# Substitutions in a minibinder against a DsbD N-terminal domain

The target is the thiol:disulfide interchange protein DsbD N-terminal domain-containing protein from Gammaproteobacteria.

Target sequence: MQRVISSFIVAICVFGAPPVESQGSFGSSFGAPDLLAPEQAFIVSQPRADVIEIAIADGTYLYDERTIVQNDTGDILETTRSASEMYDDPLLGPTAIHKKRLHMTVSSAPNLMVLTYQGCADIGFCYPPQQTELSFSR

Starting binder sequence: QNNREEFEEYIRRIERVLREMVRELKAEGVEELDDEELYSELFREFQAQGPMLSMELFKELLKALFNQ

Predicted complex (target, then binder):
């Protein structure tokens, strides 16, 4: 059942000097023209030193439990956040998500924060986890 | 941005895995993809490589590539 084709892939990579053959949008991007890049699907802003907002594009959602804020030494910071909703996720089963917007107020916010988040498109595609450093400048 | 480059590489990896699956299926003489047990087996192999797609999207993409 398992296919072991890594030797062919490595041989292709060893030939990396040959021209890369692009087969068009489907070959490069699934042929899914509606699939936003992660920075377009989830737009992070910091309107105040202790507030983080994520705008969540229509047709996408964000996992509540996979959205965390840490300080520069990796300690998880407490947040008060806008209400989530329960969703029967195709990949995780029942889980809390956010749509449209996530608003978070961070308790005792330090100057430098690291935001980790992960979301999915409704079509059944989940983005890899994203990480963003935040420092507030007036 | 590192996020965009990681995303693009992630997409390319998924495409590469799907195309290799199609190639192997055709090499084994499979003529149509309409067997749910086969889809389930292929989906498990796909998931073992790490990408996060729903079963429904996986089937849709695999079938589209298979019928190219």
């Amino acid at each position: 059942m398992q296919r072991v084709i890594s030797s062919f892939i490595v041989a292709i990579c060893v030939f990396g000097a040959p021209p890369v053959e692009s087969q068009g949008s489907f070959g490069s991007s699934f042929g899914a023209p509606d699939l936003l890049a992660p920075e377009q699907a989830f737009i992070v802003s910091q309107p105040r030193a202790d507030v983080i907002e994520i705008a969540i594009a229509d047709g996408t959602y964000l996992y509540d439990e996979r959205t965390i804020v840490q300080n520069d030494t990796g300690d998880i910071l407490e947040t008060t956040r806008s209400a989530s909703e329960m969703y029967d996720d195709p990949l995780l089963g029942p889980t809390a998500i956010h749509k449209k917007r996530l608003h978070m107020t961070v308790s005792s916010a330090p100057n430098l924060m690291v935001l980790t988040y992960q979301g999915c498109a409704d079509i059944g595609f989940c983005y890899p986890p994203q990480q963003t450093e935040l420092s507030f400048s007036r | 941005q590192n996020n965009r480059e990681e995303f693009e590489e992630y997409i390319r990896r998924i495409e590469r895995v799907l195309r290799e699956m199609v190639r192997e299926l055709k090499a084994e003489g499979v003529e149509e993809l309409d067997d749910e047990e086969l889809y389930s087996e292929l989906f498990r192999e796909f998931q073992a490589q790490g990408p996060m797609l729903s079963m429904e999207l996986f089937k849709e993409l695999l079938k589209a590539l298979f019928n190219q």

All structures and binding outcomes here are computed, not measured.

## Trial 1: E41D and L53M

Binder Glu41, in helix 2, has no steady target contact, while loop residue Leu53 rests on target Phe125. The variant is predicted to keep its affinity, and the starting design remains the parent.

Asp41 is also free, and Met53 still meets Phe125, suggesting that a flexible hydrophobic chain can replace leucine. The pose shifts: binder Glu15 gains a hydrogen bond to target Ser29, and binder Tyr10 loses one to the target's Cys126 backbone.

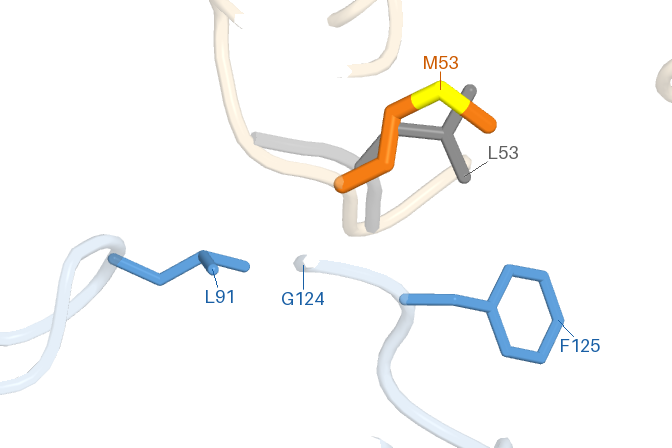
L53M near target Leu91, Gly124 and Phe125, with the parent overlaid on the new pose (old side chain gray, new orange, target blue). Here and below, any dashes link polar atoms that lie close in one sampled model; the description keeps to bonds found in a majority of the models.

## Trial 2: E41A and E45L

In binder helix 2, Glu41 has no steady partner and Glu45 grazes target Gln2 and Arg3. With both substitutions introduced, predicted affinity holds steady, and the parent stays.

The pose shifts, but neither new residue settles against the target, so these charges probably contribute little.

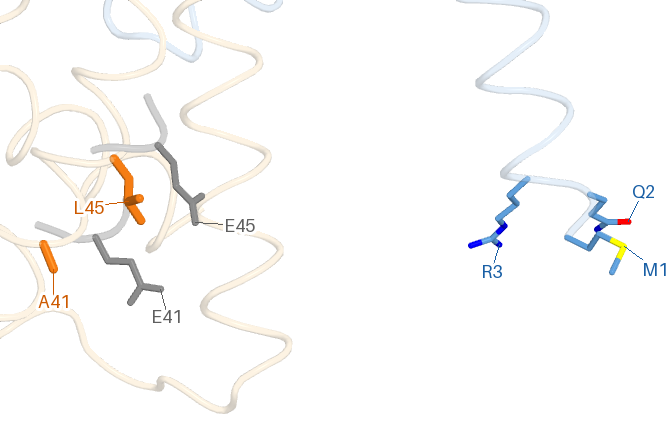
E45L and E41A, with target Met1, Gln2 and Arg3.

## Trial 3: F7V and E15D

In binder helix 1, Phe7 lies against target Leu35, Ala37, Pro38, Phe125 and Tyr127, while Glu15 brushes target Phe26 and Phe30. The pair makes predicted binding stronger, and this variant becomes the parent.

In a shifted pose, Val7 contacts target Phe26, Pro38, Tyr127 and Pro128, and Asp15 has no steady contact. Binder Tyr10 loses its hydrogen bond, and binder Leu61 leaves Phe26. The smaller valine may seat the helix better on this hydrophobic surface, though its effect is not isolated.

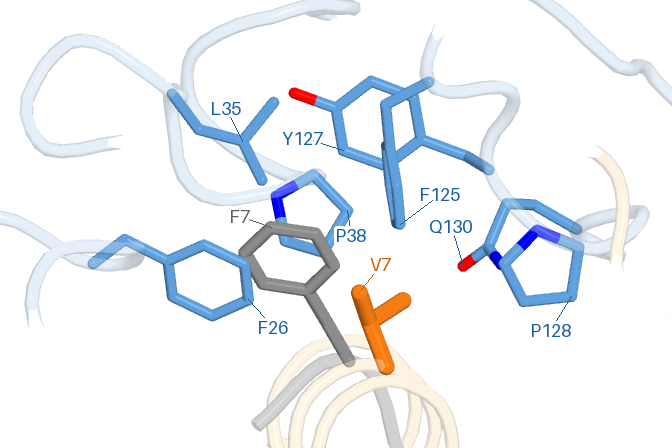
F7V among target Phe26, Pro38, Phe125, Tyr127 and Pro128.

## Trial 4: N3D and E6D

Early in binder helix 1, Asn3 hydrogen-bonds to target Gln130, and Glu6 skims target Pro129 and Gln130. The variant is predicted to lose much of its affinity and is dropped.

Asp3 still touches Gln130 but lacks the hydrogen bond, and Asp6 has no steady partner. Aspartate cannot donate a hydrogen bond as asparagine's amide can, which may explain part of the loss.

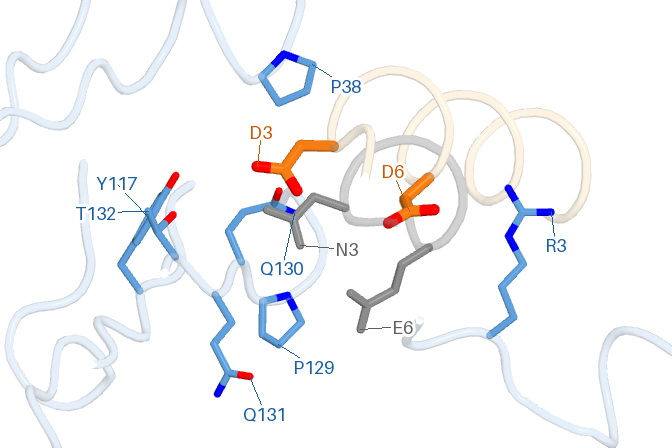
N3D and E6D, with target Pro129, Gln130 and Gln131.

## Trial 5: I11M and Q47R

Binder Ile11, in helix 1, contacts target Phe26, Phe30 and Phe125, while Gln47, in helix 2, has no lasting contact. With both substitutions introduced, computed affinity rises, making this the new parent.

Met11 keeps those phenylalanines and adds target Leu35, and binder Val7 gains Phe125. Arg47 stays free. Methionine's longer, flexible chain plausibly fills the hydrophobic patch better, although a contribution from arginine cannot be excluded.

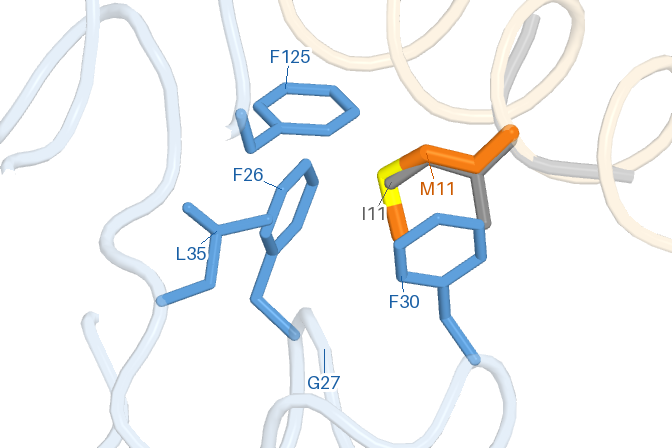
I11M among target Phe26, Phe30, Leu35 and Phe125.

## Trial 6: R4F and V7M

In binder helix 1, Arg4 forms a salt bridge with target Glu39 and touches Phe26. Binder Val7 nestles among target Phe26, Pro38, Phe125, Tyr127 and Pro128. The pair makes predicted binding far weaker, so the parent stands.

The pose shifts, taking Phe4 to target Thr116, Pro129 and Gln131, while Met7 trades Phe26 and Pro128 for Leu35. Binder Tyr10 regains its hydrogen bond, but Asn3, Glu8 and Ile14 lose contacts. Both the missing salt bridge and the added bulk at position 7 could matter.

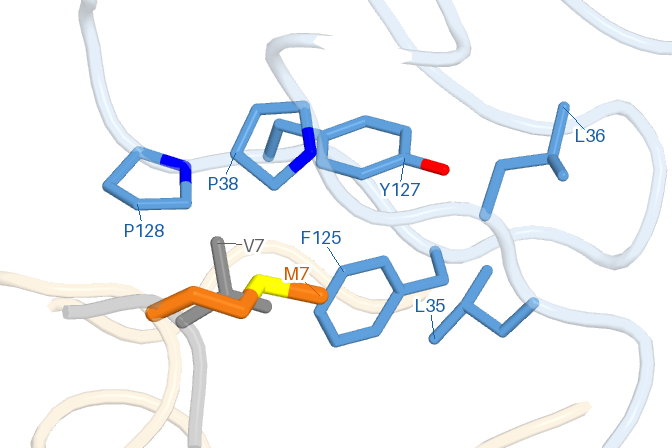
V7M near target Leu35, Pro38, Phe125 and Tyr127, with the parent overlaid on the new pose.

## Trial 7: R4F and D15E

Binder Arg4 pairs with target Glu39, and Asp15 has no steady partner. The variant loses a great deal of predicted affinity and is set aside.

In a shifted pose, Phe4 meets only target Ala37. Glu15 reaches target Phe26 and Phe30, but binder Asn3 and Val7 lose contacts. The salt bridge may help hold helix 1 in place.

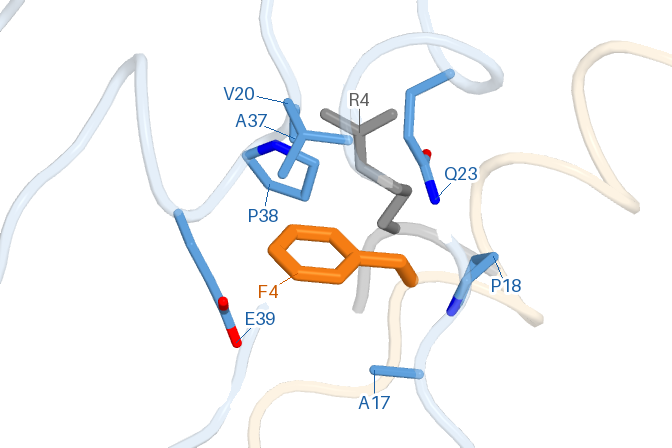
R4F near target Ala37, Pro38 and Glu39, with the parent overlaid on the new pose.

## Trial 8: E5K and D15E

Neither Glu5 nor Asp15, both in binder helix 1, steadily touches the target. With these substitutions introduced, modelled affinity is about the same, and the parent is retained.

Lys5 and Glu15 are likewise free. Tolerance of D15E here points to R4F as the likely cause of the previous loss.

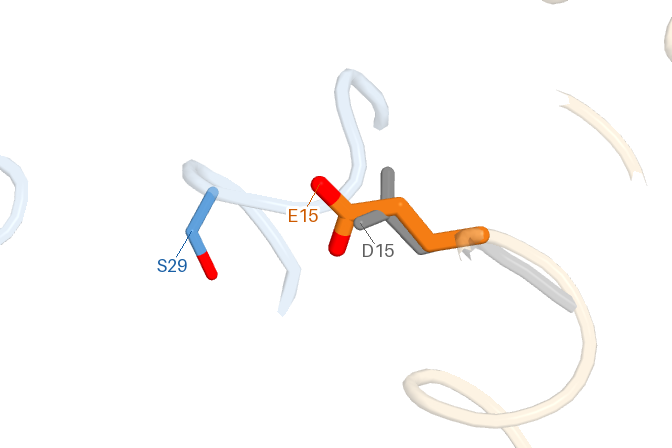
D15E, with target Ser29.

## Trial 9: R4F and M55L

Binder Arg4 contacts target Glu39 and Phe26, whereas Met55, in helix 3, lacks a steady partner. The pair makes predicted binding much weaker and is not kept.

The variant cannot be placed reliably, so its contacts are unknown. The recurring R4F is the likelier culprit.

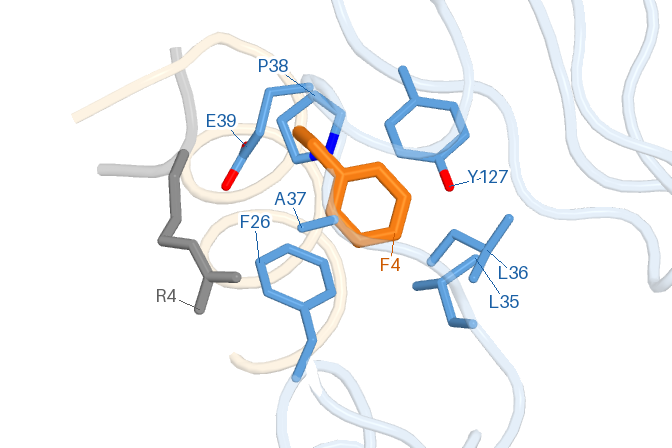
R4F overlaid on the parent's pose, near target Phe26, Ala37 and Glu39.

## Trial 10: N3E and R4Q

Binder Asn3 hydrogen-bonds to target Gln130, and Arg4 bridges to target Glu39. The variant suffers a large predicted loss of affinity, leaving the parent in place.

The pose shifts, with Glu3 only skimming target Gln130 through Thr132 and Gln4 resting on target Ala37. Both polar links are gone, suggesting that polarity is insufficient without suitable charge and geometry.

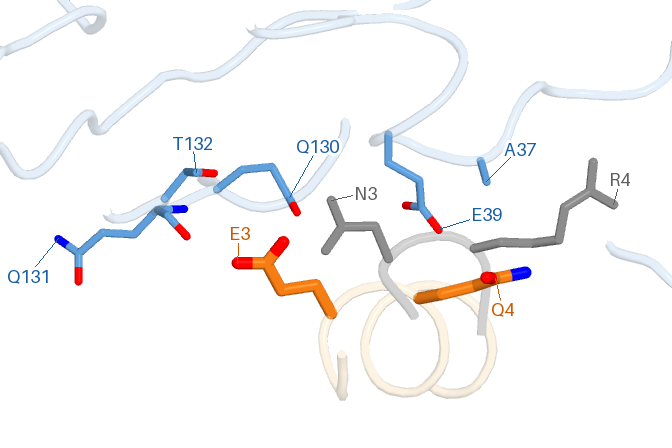
N3E and R4Q near target Ala37, Glu39 and Gln130, with the parent overlaid on the new pose.

## Trial 11: Y10V and L53F

Binder Tyr10, in helix 1, covers target Phe125 and Pro128, and Leu53 also touches Phe125. With both substitutions introduced, predicted affinity falls sharply, and neither is kept.

No dependable pose emerges. Valine may be too short to replace the tyrosine ring, or phenylalanine may crowd the loop.

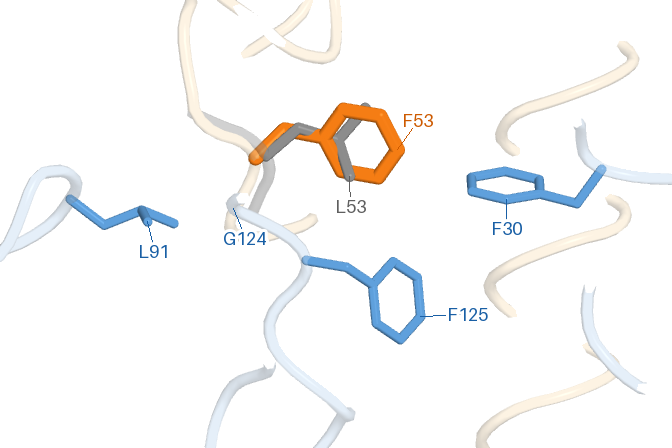
L53F overlaid on the parent's pose, near target Phe30, Leu91 and Phe125.

## Trial 12: E6L and E8Q

In binder helix 1, Glu6 grazes target Gln130 and Glu8 leans on target Phe26. The pair makes essentially no difference to predicted binding, so the parent stays.

Leu6 has no steady contact, and Gln8 retains Phe26. That contact probably depends on shape, which glutamine preserves, more than on charge.

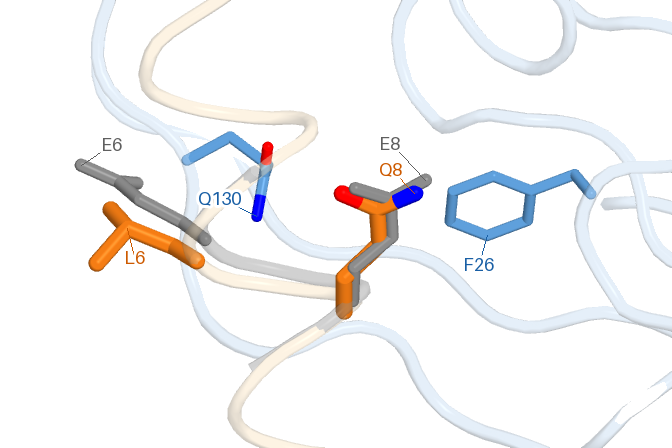
E8Q and E6L, with target Phe26 and Gln130.

## Trial 13: V7F and D34E

Binder Val7 contacts target Phe26, Pro38, Phe125, Tyr127 and Pro128, while loop residue Asp34 is free. The variant is predicted to lose affinity and is discarded.

Phe7 gains target Leu35 but loses Phe26 and Pro128, and binder Arg4 also leaves Phe26. Binder Tyr10 recovers its hydrogen bond, apparently without compensating. Since Glu34 remains free, the result supports a preference for a compact residue at position 7.

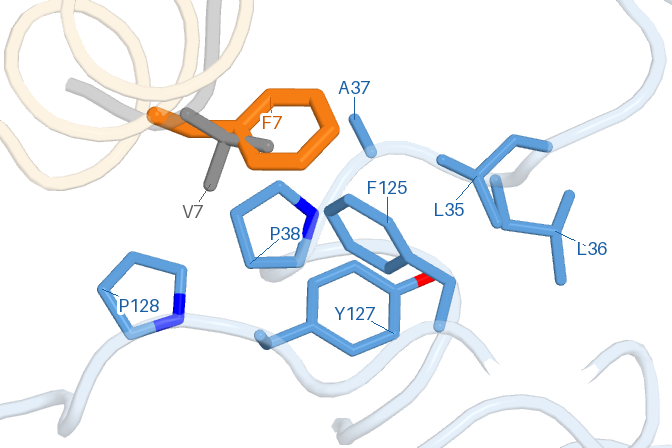
V7F near target Leu35, Pro38, Phe125 and Tyr127, with the parent overlaid on the new pose.

## Trial 14: L53V and S54A

In the binder loop, Leu53 touches target Phe125, and Ser54 forms a backbone-to-backbone hydrogen bond with target Gly124. With both substitutions introduced, computed affinity drops steeply, and the parent stands.

The variant's placement is uncertain. Alanine retains the bonding backbone atoms, so the cause may be an altered loop shape or valine's shorter reach.

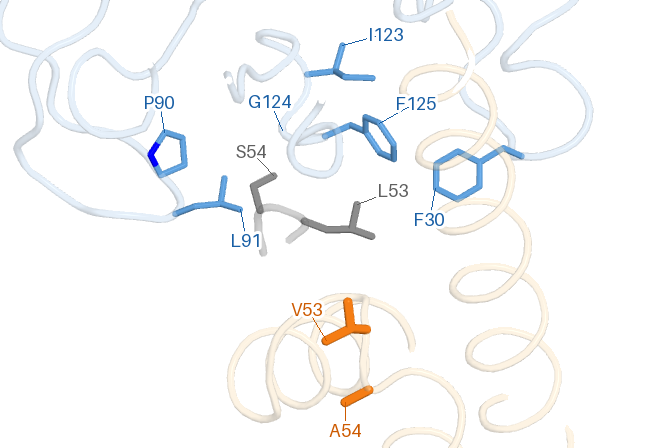
S54A and L53V overlaid on the parent's pose, near target Ile123, Gly124 and Phe125.

## Trial 15: N3L and M52F

Binder Asn3 hydrogen-bonds to target Gln130. Loop residue Met52 lies against target Leu91 and Cys126, bonding backbone to backbone with the latter. The pair makes modelled binding far weaker and is dropped.

There is no reliable pose to inspect. Leucine cannot reproduce the amide's hydrogen bond, and a rigid ring may fit poorly where methionine bends.

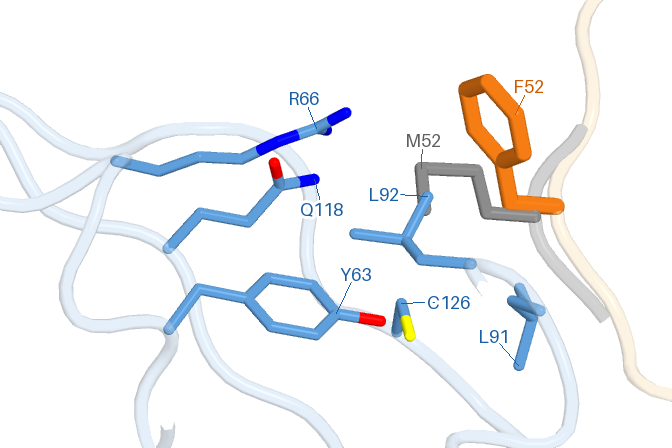
M52F overlaid on the parent's pose, near target Tyr63, Leu91 and Cys126.

## Trial 16: Y10W and L53F

Binder Tyr10 and Leu53 both contact target Phe125, with Tyr10 also reaching Pro128. The variant is predicted to lose much of its affinity, so the parent remains.

Its contacts cannot be assigned with confidence. L53F is shared with trial 11 and may explain both losses, but position 10 changes each time too.

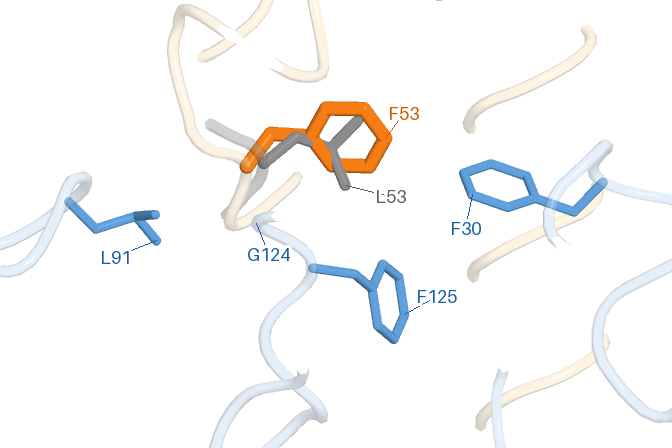
L53F, with target Phe30, Leu91, Gly124 and Phe125.

## Trial 17: M11E and M52Q

Binder Met11 sits among target Phe26, Phe30, Leu35 and Phe125, and Met52 against target Leu91 and Cys126. With both substitutions introduced, predicted affinity falls greatly, and neither is carried forward.

No trustworthy pose results. Burying a charge among aromatic rings is probably costly, and polar glutamine may suit Leu91 poorly.

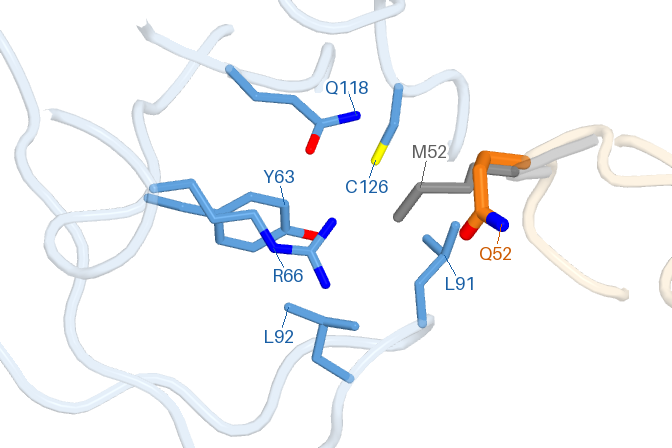
M52Q overlaid on the parent's pose, near target Tyr63, Leu91 and Cys126.

## The final design and what the target wants

The best design comes from trial 5 and carries F7V, I11M, E15D and Q47R. It is predicted to bind far better than the start, with a confidently modelled interface.

Final binder sequence: QNNREEVEEYMRRIDRVLREMVRELKAEGVEELDDEELYSELFREFRAQGPMLSMELFKELLKALFNQ

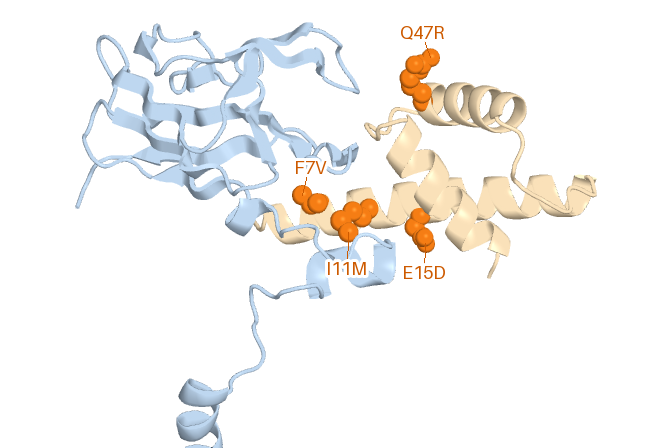
The final complex, with the target pale blue, the binder pale orange and the substituted side chains as orange spheres.

The predictions favor hydrophobic coverage of target Phe26, Phe30, Phe125 and their neighbors. In binder helix 1, that means a compact valine at 7 and a flexible methionine at 11, alongside Tyr10 and Ile14. Binder Leu57 and Leu61 add contacts from helix 3 but are untested. The favored polar anchors are binder Asn3, hydrogen-bonded to target Gln130, and positively charged Arg4, paired with target Glu39.

The predictions also favor keeping the binder's Met52–Leu53–Ser54 loop, whose backbone bonds to target Cys126 and Gly124, with methionine tolerated at 53. Binder positions 5, 8, 15, 41 and 45 appear more permissive.

Because substitutions come in pairs, the cautions are inferences: avoid removing either polar anchor, enlarging position 7, replacing Tyr10 or Ser54, putting aromatic rings at 52 or 53, or making 11 or 52 polar.